Student: Which surface of the target does this minibinder cover?

Tutor: It covers a patch of beta strands and adjoining loops on bacterial desulfoferrodoxin, with exposed backbone and a mix of aromatic, aliphatic and charged side chains. All the structures and binding effects we discuss are computed, not measured.

Student: The target sequence is: MAEAKFFRCTKCGNLVYVAHDGGGPLVCCGEPMEALKAGSTDAATEKHVPVISEAPHGHITVKVGEVEHPMTEEHYIEWVCVVTDGRASFKFFKPGDKPEATFGGVAGASVTAYAYCNLHGLWKAEA

The starting binder, 64 residues long, is: DDDFQFNIDVDFDDKSKYLAAIVLGPKQQVLLIDNNGKVSLAVTVRTQAELDAALAEVRRLMAQ

Predicted structure:
Amino acid sequence: MAEAKFFRCTKCGNLVYVAHDGGGPLVCCGEPMEALKAGSTDAATEKHVPVISEAPHGHITVKVGEVEHPMTEEHYIEWVCVVTDGRASFKFFKPGDKPEATFGGVAGASVTAYAYCNLHGLWKAEA
Amino acid sequence: DDDFQFNIDVDFDDKSKYLAAIVLGPKQQVLLIDNNGKVSLAVTVRTQAELDAALAEVRRLMAQ
Repeated sequence: MAEAKFFRCTKCGNLVYVAHDGGGPLVCCGEPMEALKAGSTDAATEKHVPVISEAPHGHITVKVGEVEHPMTEEHYIEWVCVVTDGRASFKFFKPGDKPEATFGGVAGASVTAYAYCNLHGLWKAEA
Repeated sequence: DDDFQFNIDVDFDDKSKYLAAIVLGPKQQVLLIDNNGKVSLAVTVRTQAELDAALAEVRRLMAQ
């Protein structure tokens, strides 16, 4: 239902979210960008799959993951994203941050949460 | 940057041939790319207000 498109440059690692796809080419470093597939890398699911839980006032909290992911300079969750009804909300992290965010405006809606690990790529969970 | 969180809840013209994207790197950018792959808009955004303004300009350009 709420499906987001993410692309990455295979040369420089540049990463984009496509908010509207009119069919034009998406190119970086002279090459078409690679479409990301959630859960496509061989890495620990318990540290990467985002966990969606209820929070006060109809909000949700997304944390990464059931076992807390490392947040070092070399290995961290760069961001989480919640998509519902064609809306997307992003929280960006730095090394040392807790990989967790609370989002509003989602009460009663189906949501998909995404998380991006700098080493292990895109992961998702639905609620 | 202690509370920075983007919300994208703008409807785009579904018939537009443009591609609208958000760069998710160390600096966030709003991009508008025409059907030939040429960048028509690239704006670095650091706040929700800047993101909203950039997305409004995207919608305006798509309507031309």

Each round edits the parent sequence, meaning the best binder so far. What happens with F to I at position 12?

Tutor: That edit is predicted to weaken binding greatly. From a binder loop, F12 rests against target A19 and H20, whereas isoleucine only grazes H20. The backbone of binder D13 also loses its hydrogen bond to H20, and binder F4 leaves target F92. The broad ring probably steadies this loop in a way the smaller, branched side chain cannot.

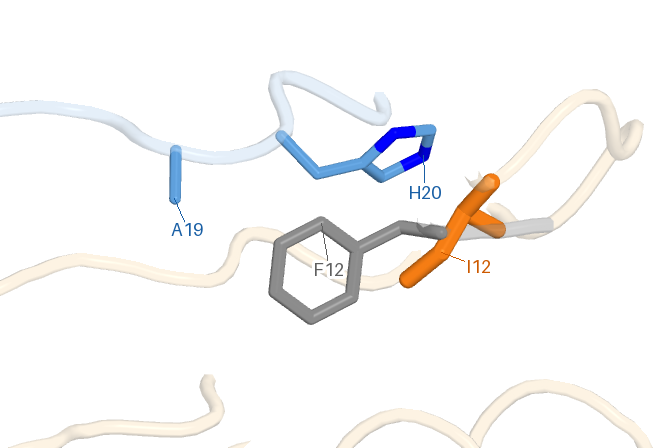
F to I at binder position 12, with the old side chain in gray, the new one in orange, and target A19 and H20 in blue. These views use one predicted model apiece and draw its polar contacts as dashes; the description keeps to bonds found in a majority of the models.

Student: What about Q to F at position 28?

Tutor: Predicted binding is about the same, so the parent sequence stands. Either side chain at this loop position lies against target F92. Elsewhere, binder Q5 loses contact with target T102 and F103, and binder L24 with target V16. Bringing aromatic rings together offers no evident net benefit here.

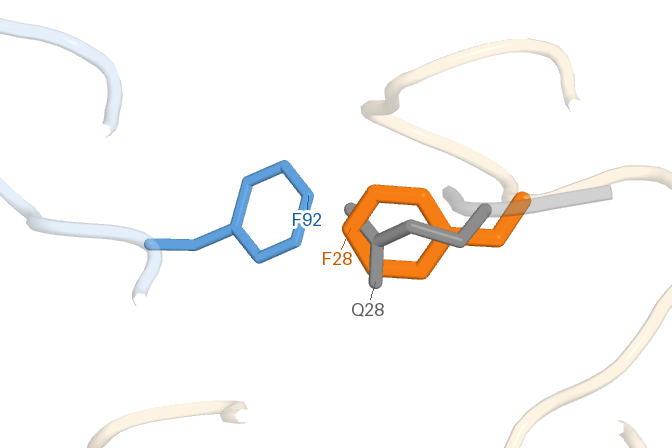
Q to F at binder position 28, beside target F92.

Student: And L to I at position 24?

Tutor: This variant is predicted to bind far worse. Binder L24 reaches from a loop into a hydrophobic pocket of target F6, L15, V16, Y17, W79, F90 and F92, and its backbone hydrogen bonds with that of L15. Isoleucine keeps all of this except V16, and binder D9 even gains a salt bridge to target R87. Branching next to the backbone may fit the pocket poorly, but the contacts alone do not explain so large an effect.

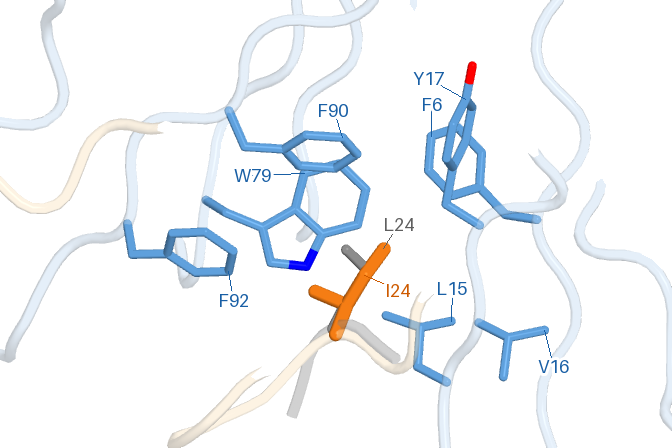
L to I at binder position 24, among target F6, L15, V16, Y17, W79, F90 and F92.

Student: How does L to G at position 19 fare?

Tutor: It is predicted to leave binding essentially unchanged, and is not kept. L19, on the binder's second strand, contacts target V18, D21 and L26. Glycine merely brushes target H20 and G22, and binder Y18 loses its backbone hydrogen bond with G22. Those interactions appear dispensable.

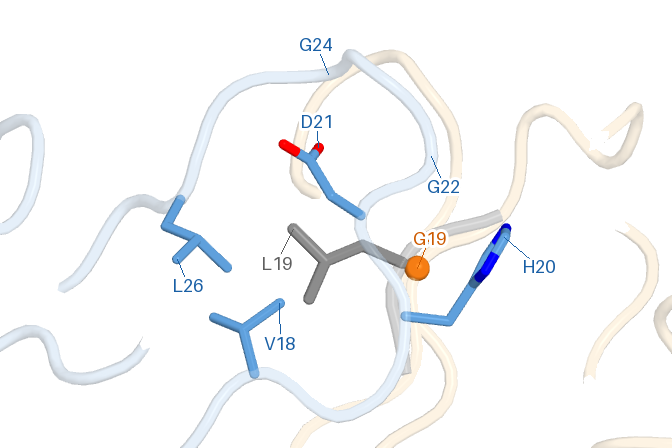
L to G at binder position 19, with target V18, H20, D21, G22, G24 and L26.

Student: What does I to Y at position 33 do?

Tutor: The design is predicted to bind about as well as the parent sequence, which stays. On the binder's third strand, I33 hardly reaches target P25 and L26. The longer tyrosine lies against L26 and hydrogen bonds to the backbone of target V27, while binder A21 meets target V16. Extra contacts need not add up to an advantage.

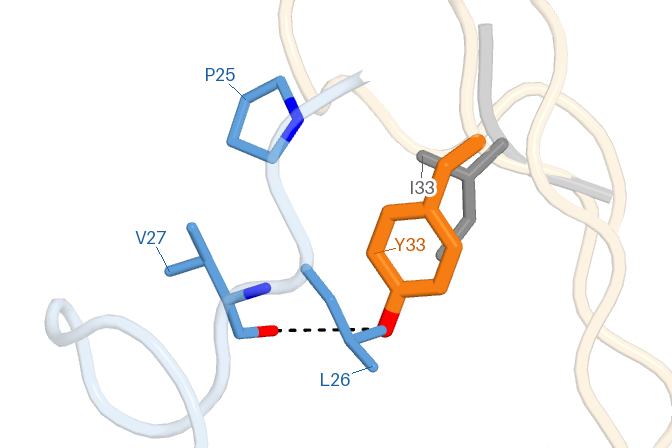
I to Y at binder position 33, near target P25, L26 and V27.

Student: And Q to G at position 5?

Tutor: No real change in binding is predicted, so glutamine remains. From the binder's first strand it touches target K91 and F103 and hydrogen bonds to the backbone of target T102. Glycine has only faint contact with target F90, K91 and F92, which suggests that the glutamine side chain contributes little overall.

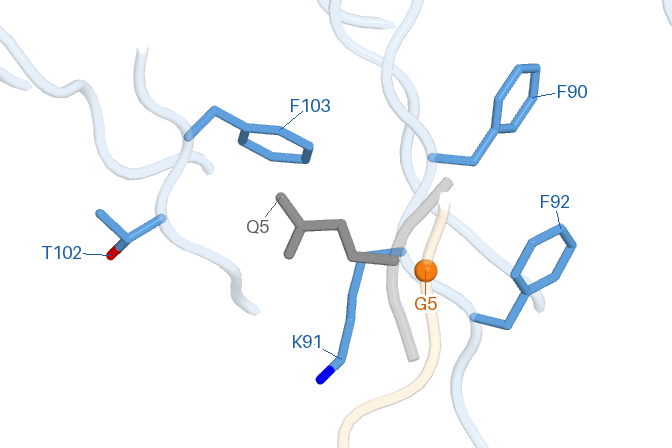
Q to G at binder position 5, with target F90, K91, F92, T102 and F103.

Student: What comes of L to Q at position 19?

Tutor: Predicted binding holds level, and leucine stays. Glutamine keeps contact with target D21 and L26, gives up V18, and hydrogen bonds through its amide to the backbone of target G24 and P25. Binder F4 also leaves target F92. With glycine tolerated too, this position seems undemanding.

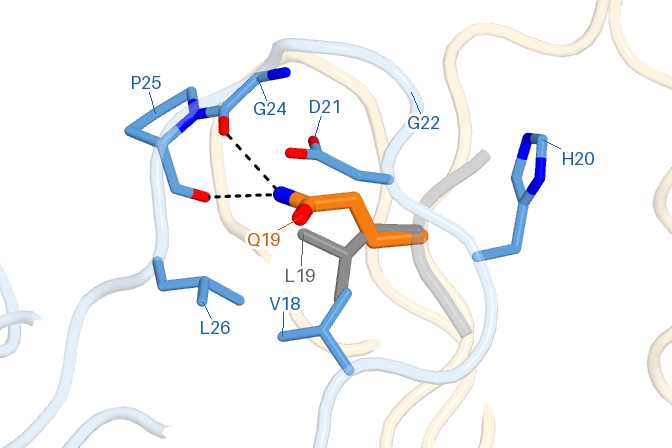
L to Q at binder position 19, with target V18, H20, D21, G22, G24, P25 and L26.

Student: How about N to G at position 35?

Tutor: The edit is predicted to be neutral for binding and is not carried forward. This binder loop residue only skims target G24 and P25 in either form, so there is probably little to lose. Binder F4 again loses contact with target F92, with no apparent cost.

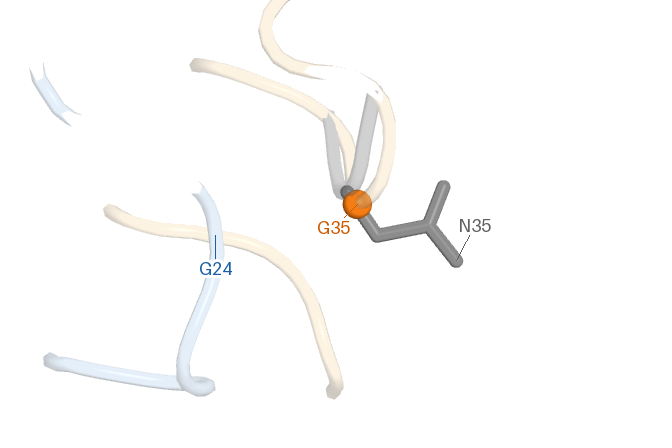
N to G at binder position 35, near target G24.

Student: What happens with V to M at position 23?

Tutor: It is predicted to improve binding, and M23 joins the parent sequence. On the binder's second strand, valine and methionine both make only glancing contact with target N14, L15 and V16. A longer, more flexible side chain might settle better on that surface, but the contacts show no clear reason.

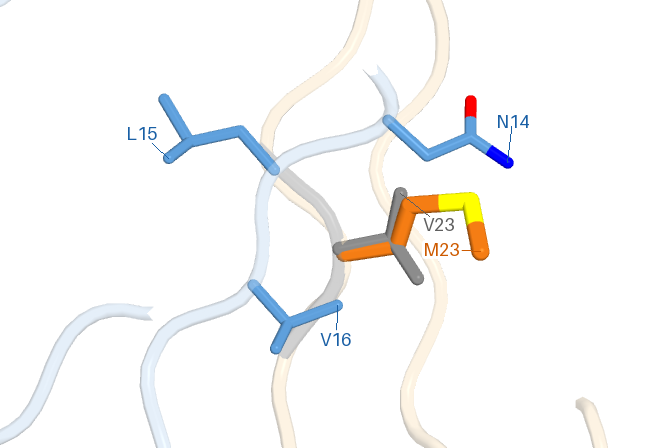
V to M at binder position 23, beside target N14, L15 and V16.

Student: And A to Y at position 20?

Tutor: This round is predicted to impair binding severely. A20, also on the second strand, forms backbone hydrogen bonds with target A19 and H20. Tyrosine keeps them and sets its ring against both residues, while binder A21 gains contact with target V18. However, binder F12 loses A19, and binder S16 loses its backbone hydrogen bond to H20. The bulky ring likely crowds the binder loop that already occupies this spot.

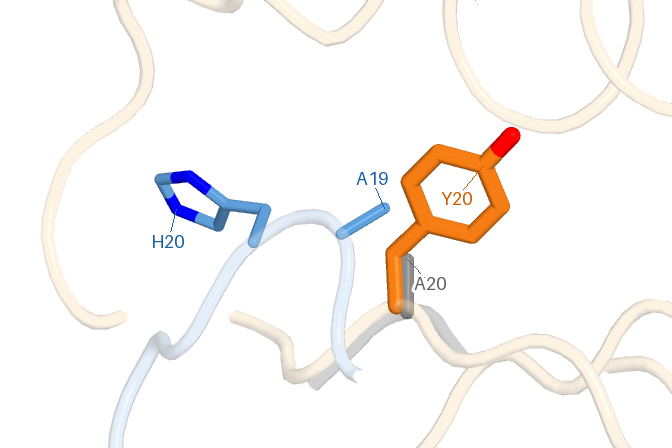
A to Y at binder position 20, with target A19 and H20.

Student: What about G to F at position 25?

Tutor: Binding is predicted to stay much as it is, so glycine is retained. This binder loop position goes from slight contact with target L15 to a backbone hydrogen bond with it. The added ring finds no steady partner on the target, which may be why it earns nothing.

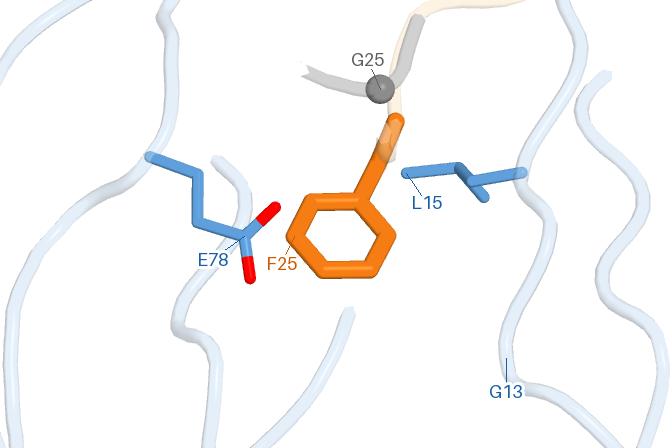
G to F at binder position 25, with target G13, L15 and E78.

Student: How does V to R at position 10 turn out?

Tutor: The variant is predicted to bind better and becomes the parent sequence. In the loop after the binder's first strand, valine contacts target G86 and R87 and shares a backbone hydrogen bond with G86. Arginine preserves these, adds contact with target V83, and hydrogen bonds to the backbone of target E3 and T84. Its long reach and a tip suited to backbone carbonyls plausibly account for the gain.

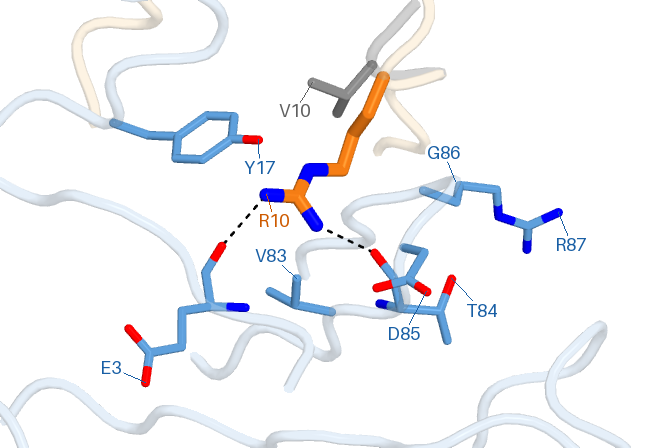
V to R at binder position 10, with target E3, Y17, V83, T84, D85, G86 and R87.

Student: And D to N at position 13?

Tutor: That is predicted to make little difference to binding, and aspartate stays. Both versions of this binder loop residue hydrogen bond to target H20 through their own backbone, so the side chain's charge seems unimportant.

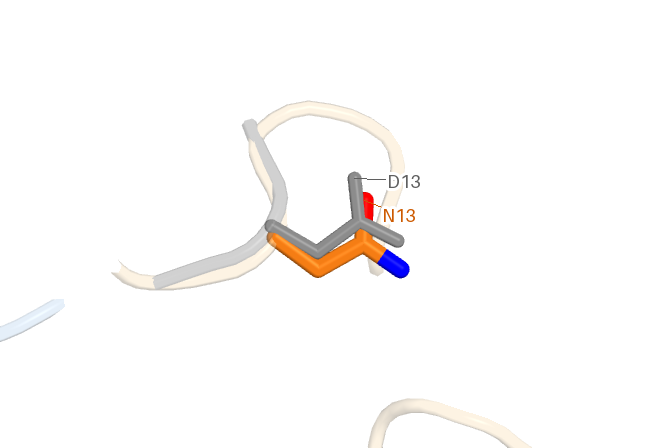
D to N at binder position 13, with no target residue close enough to be drawn.

Student: What does Y to F at position 18 do?

Tutor: The two designs are predicted to bind similarly, so the parent sequence keeps tyrosine. The backbone hydrogen bond from this binder loop to target G22 persists, as it does not involve the hydroxyl group that is removed.

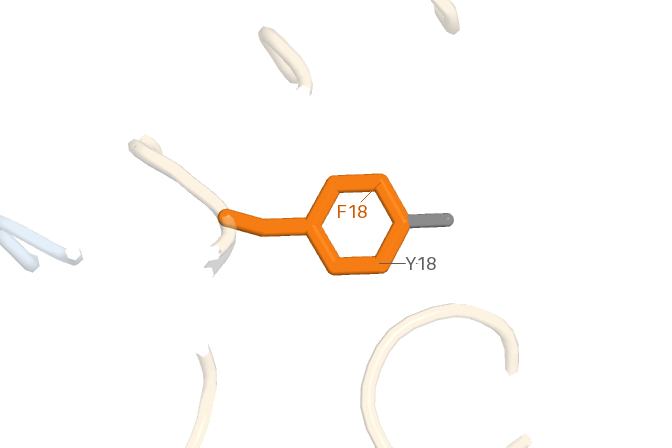
Y to F at binder position 18, with no target residue near enough to appear.

Student: What about L to K at position 24?

Tutor: Lysine is predicted to weaken binding. The backbone hydrogen bond with target L15 survives, but of the pocket that surrounds leucine, only target F92 still lies against the side chain. Binder M23 gains target V16, while binder L19 loses target V18 and binder Q28 loses F92. Burying a charge among hydrophobic residues is costly, so lysine probably stays out. Since isoleucine also fares poorly, shape seems to matter as well as hydrophobicity.

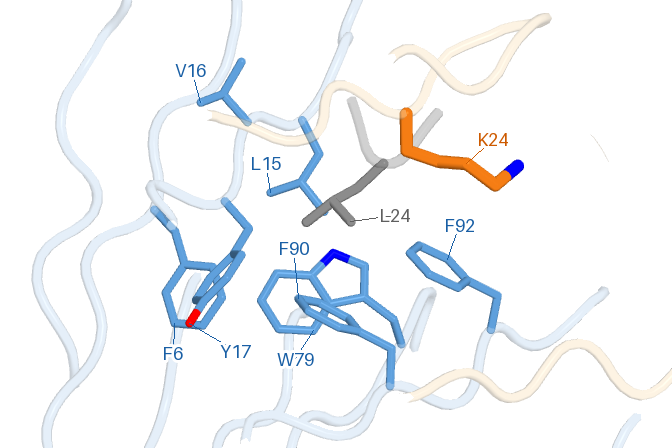
L to K at binder position 24, with target F6, L15, V16, Y17, W79, F90 and F92.

Student: And M to R at position 62?

Tutor: This design is predicted to bind worse. M62 extends from the binder's helix to target H20, while arginine has no lasting target contact. Binder F12 shifts from target A19 and H20 to target D85, and binder D13 loses its hydrogen bond to H20. Binder D14 now touches H20 and binder D3 forms a salt bridge with target K91, apparently without compensating. Methionine may help hold the binder loop around H20.

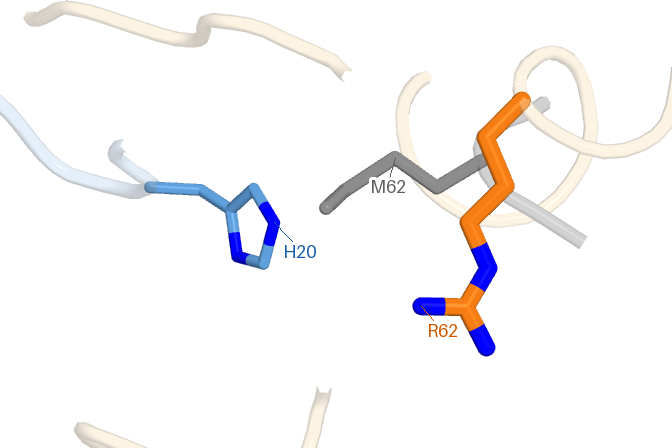
M to R at binder position 62, with target H20.

Student: How does Q to N at position 28 fare?

Tutor: It is predicted to strengthen binding, and N28 enters the parent sequence. Asparagine lies against target F92 just as glutamine does, while contact with target V16 passes from binder L24 to M23. Phenylalanine also touches F92 without benefit, so that contact alone is no explanation. The shorter amide might let the loop sit more comfortably.

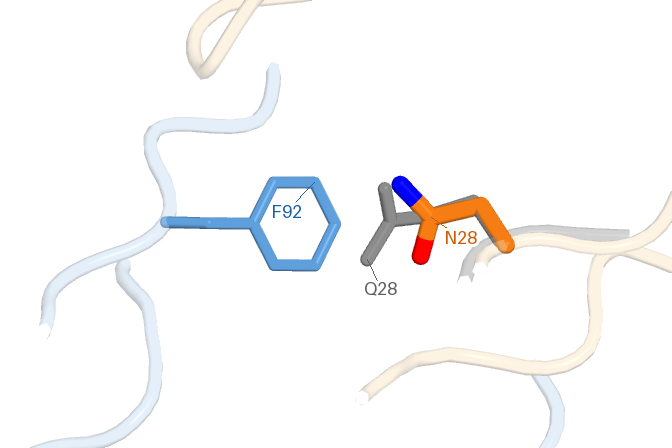
Q to N at binder position 28, beside target F92.

Student: Which design ranks highest overall?

Tutor: The one combining V to M at position 23, V to R at position 10 and Q to N at position 28. It is predicted to bind far better than the start, and its interface is modelled with confidence.

Its sequence is: DDDFQFNIDRDFDDKSKYLAAIMLGPKNQVLLIDNNGKVSLAVTVRTQAELDAALAEVRRLMAQ

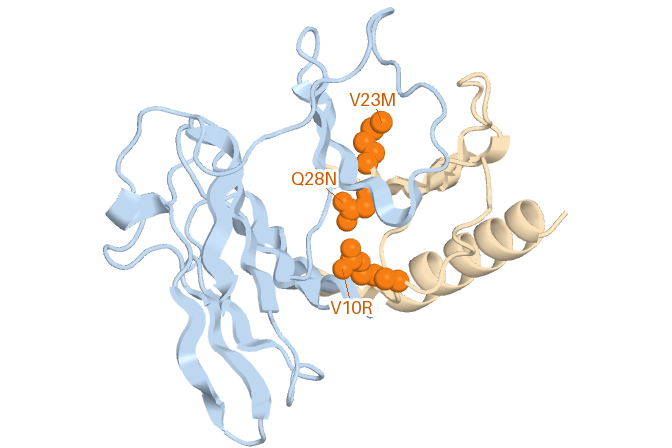
The whole final complex, with the target in pale blue, the binder in pale orange, and side chains that differ from the start as orange spheres.

Student: So what does this target want from a binder?

Tutor: The predictions favor a binder that pairs its backbone with two target strand edges. Binder F4, F6 and I8 pair with target F92, F90 and A88, while binder A20, I22 and L24 pair along the target stretch from L15 to H20.

Two sites appear to carry the side-chain interface. The hydrophobic pocket around target Y17, W79 and F90 prefers leucine at binder position 24. Around target A19 and H20, the favored binder residues are an aromatic F12, a small A20 and a hydrophobic M62. Predicted binding also benefits from an arginine at binder position 10 that reaches target backbone, a methionine at 23, which in the final model lies against target N14 and V16, and a short amide at 28.

Binder positions 5, 13, 18, 19, 25, 33 and 35 tolerate the edits tried but gain nothing evident. The predictions argue against branching near the backbone or a positive charge at 24, a smaller aliphatic residue at 12, a bulky ring at 20, and arginine at 62.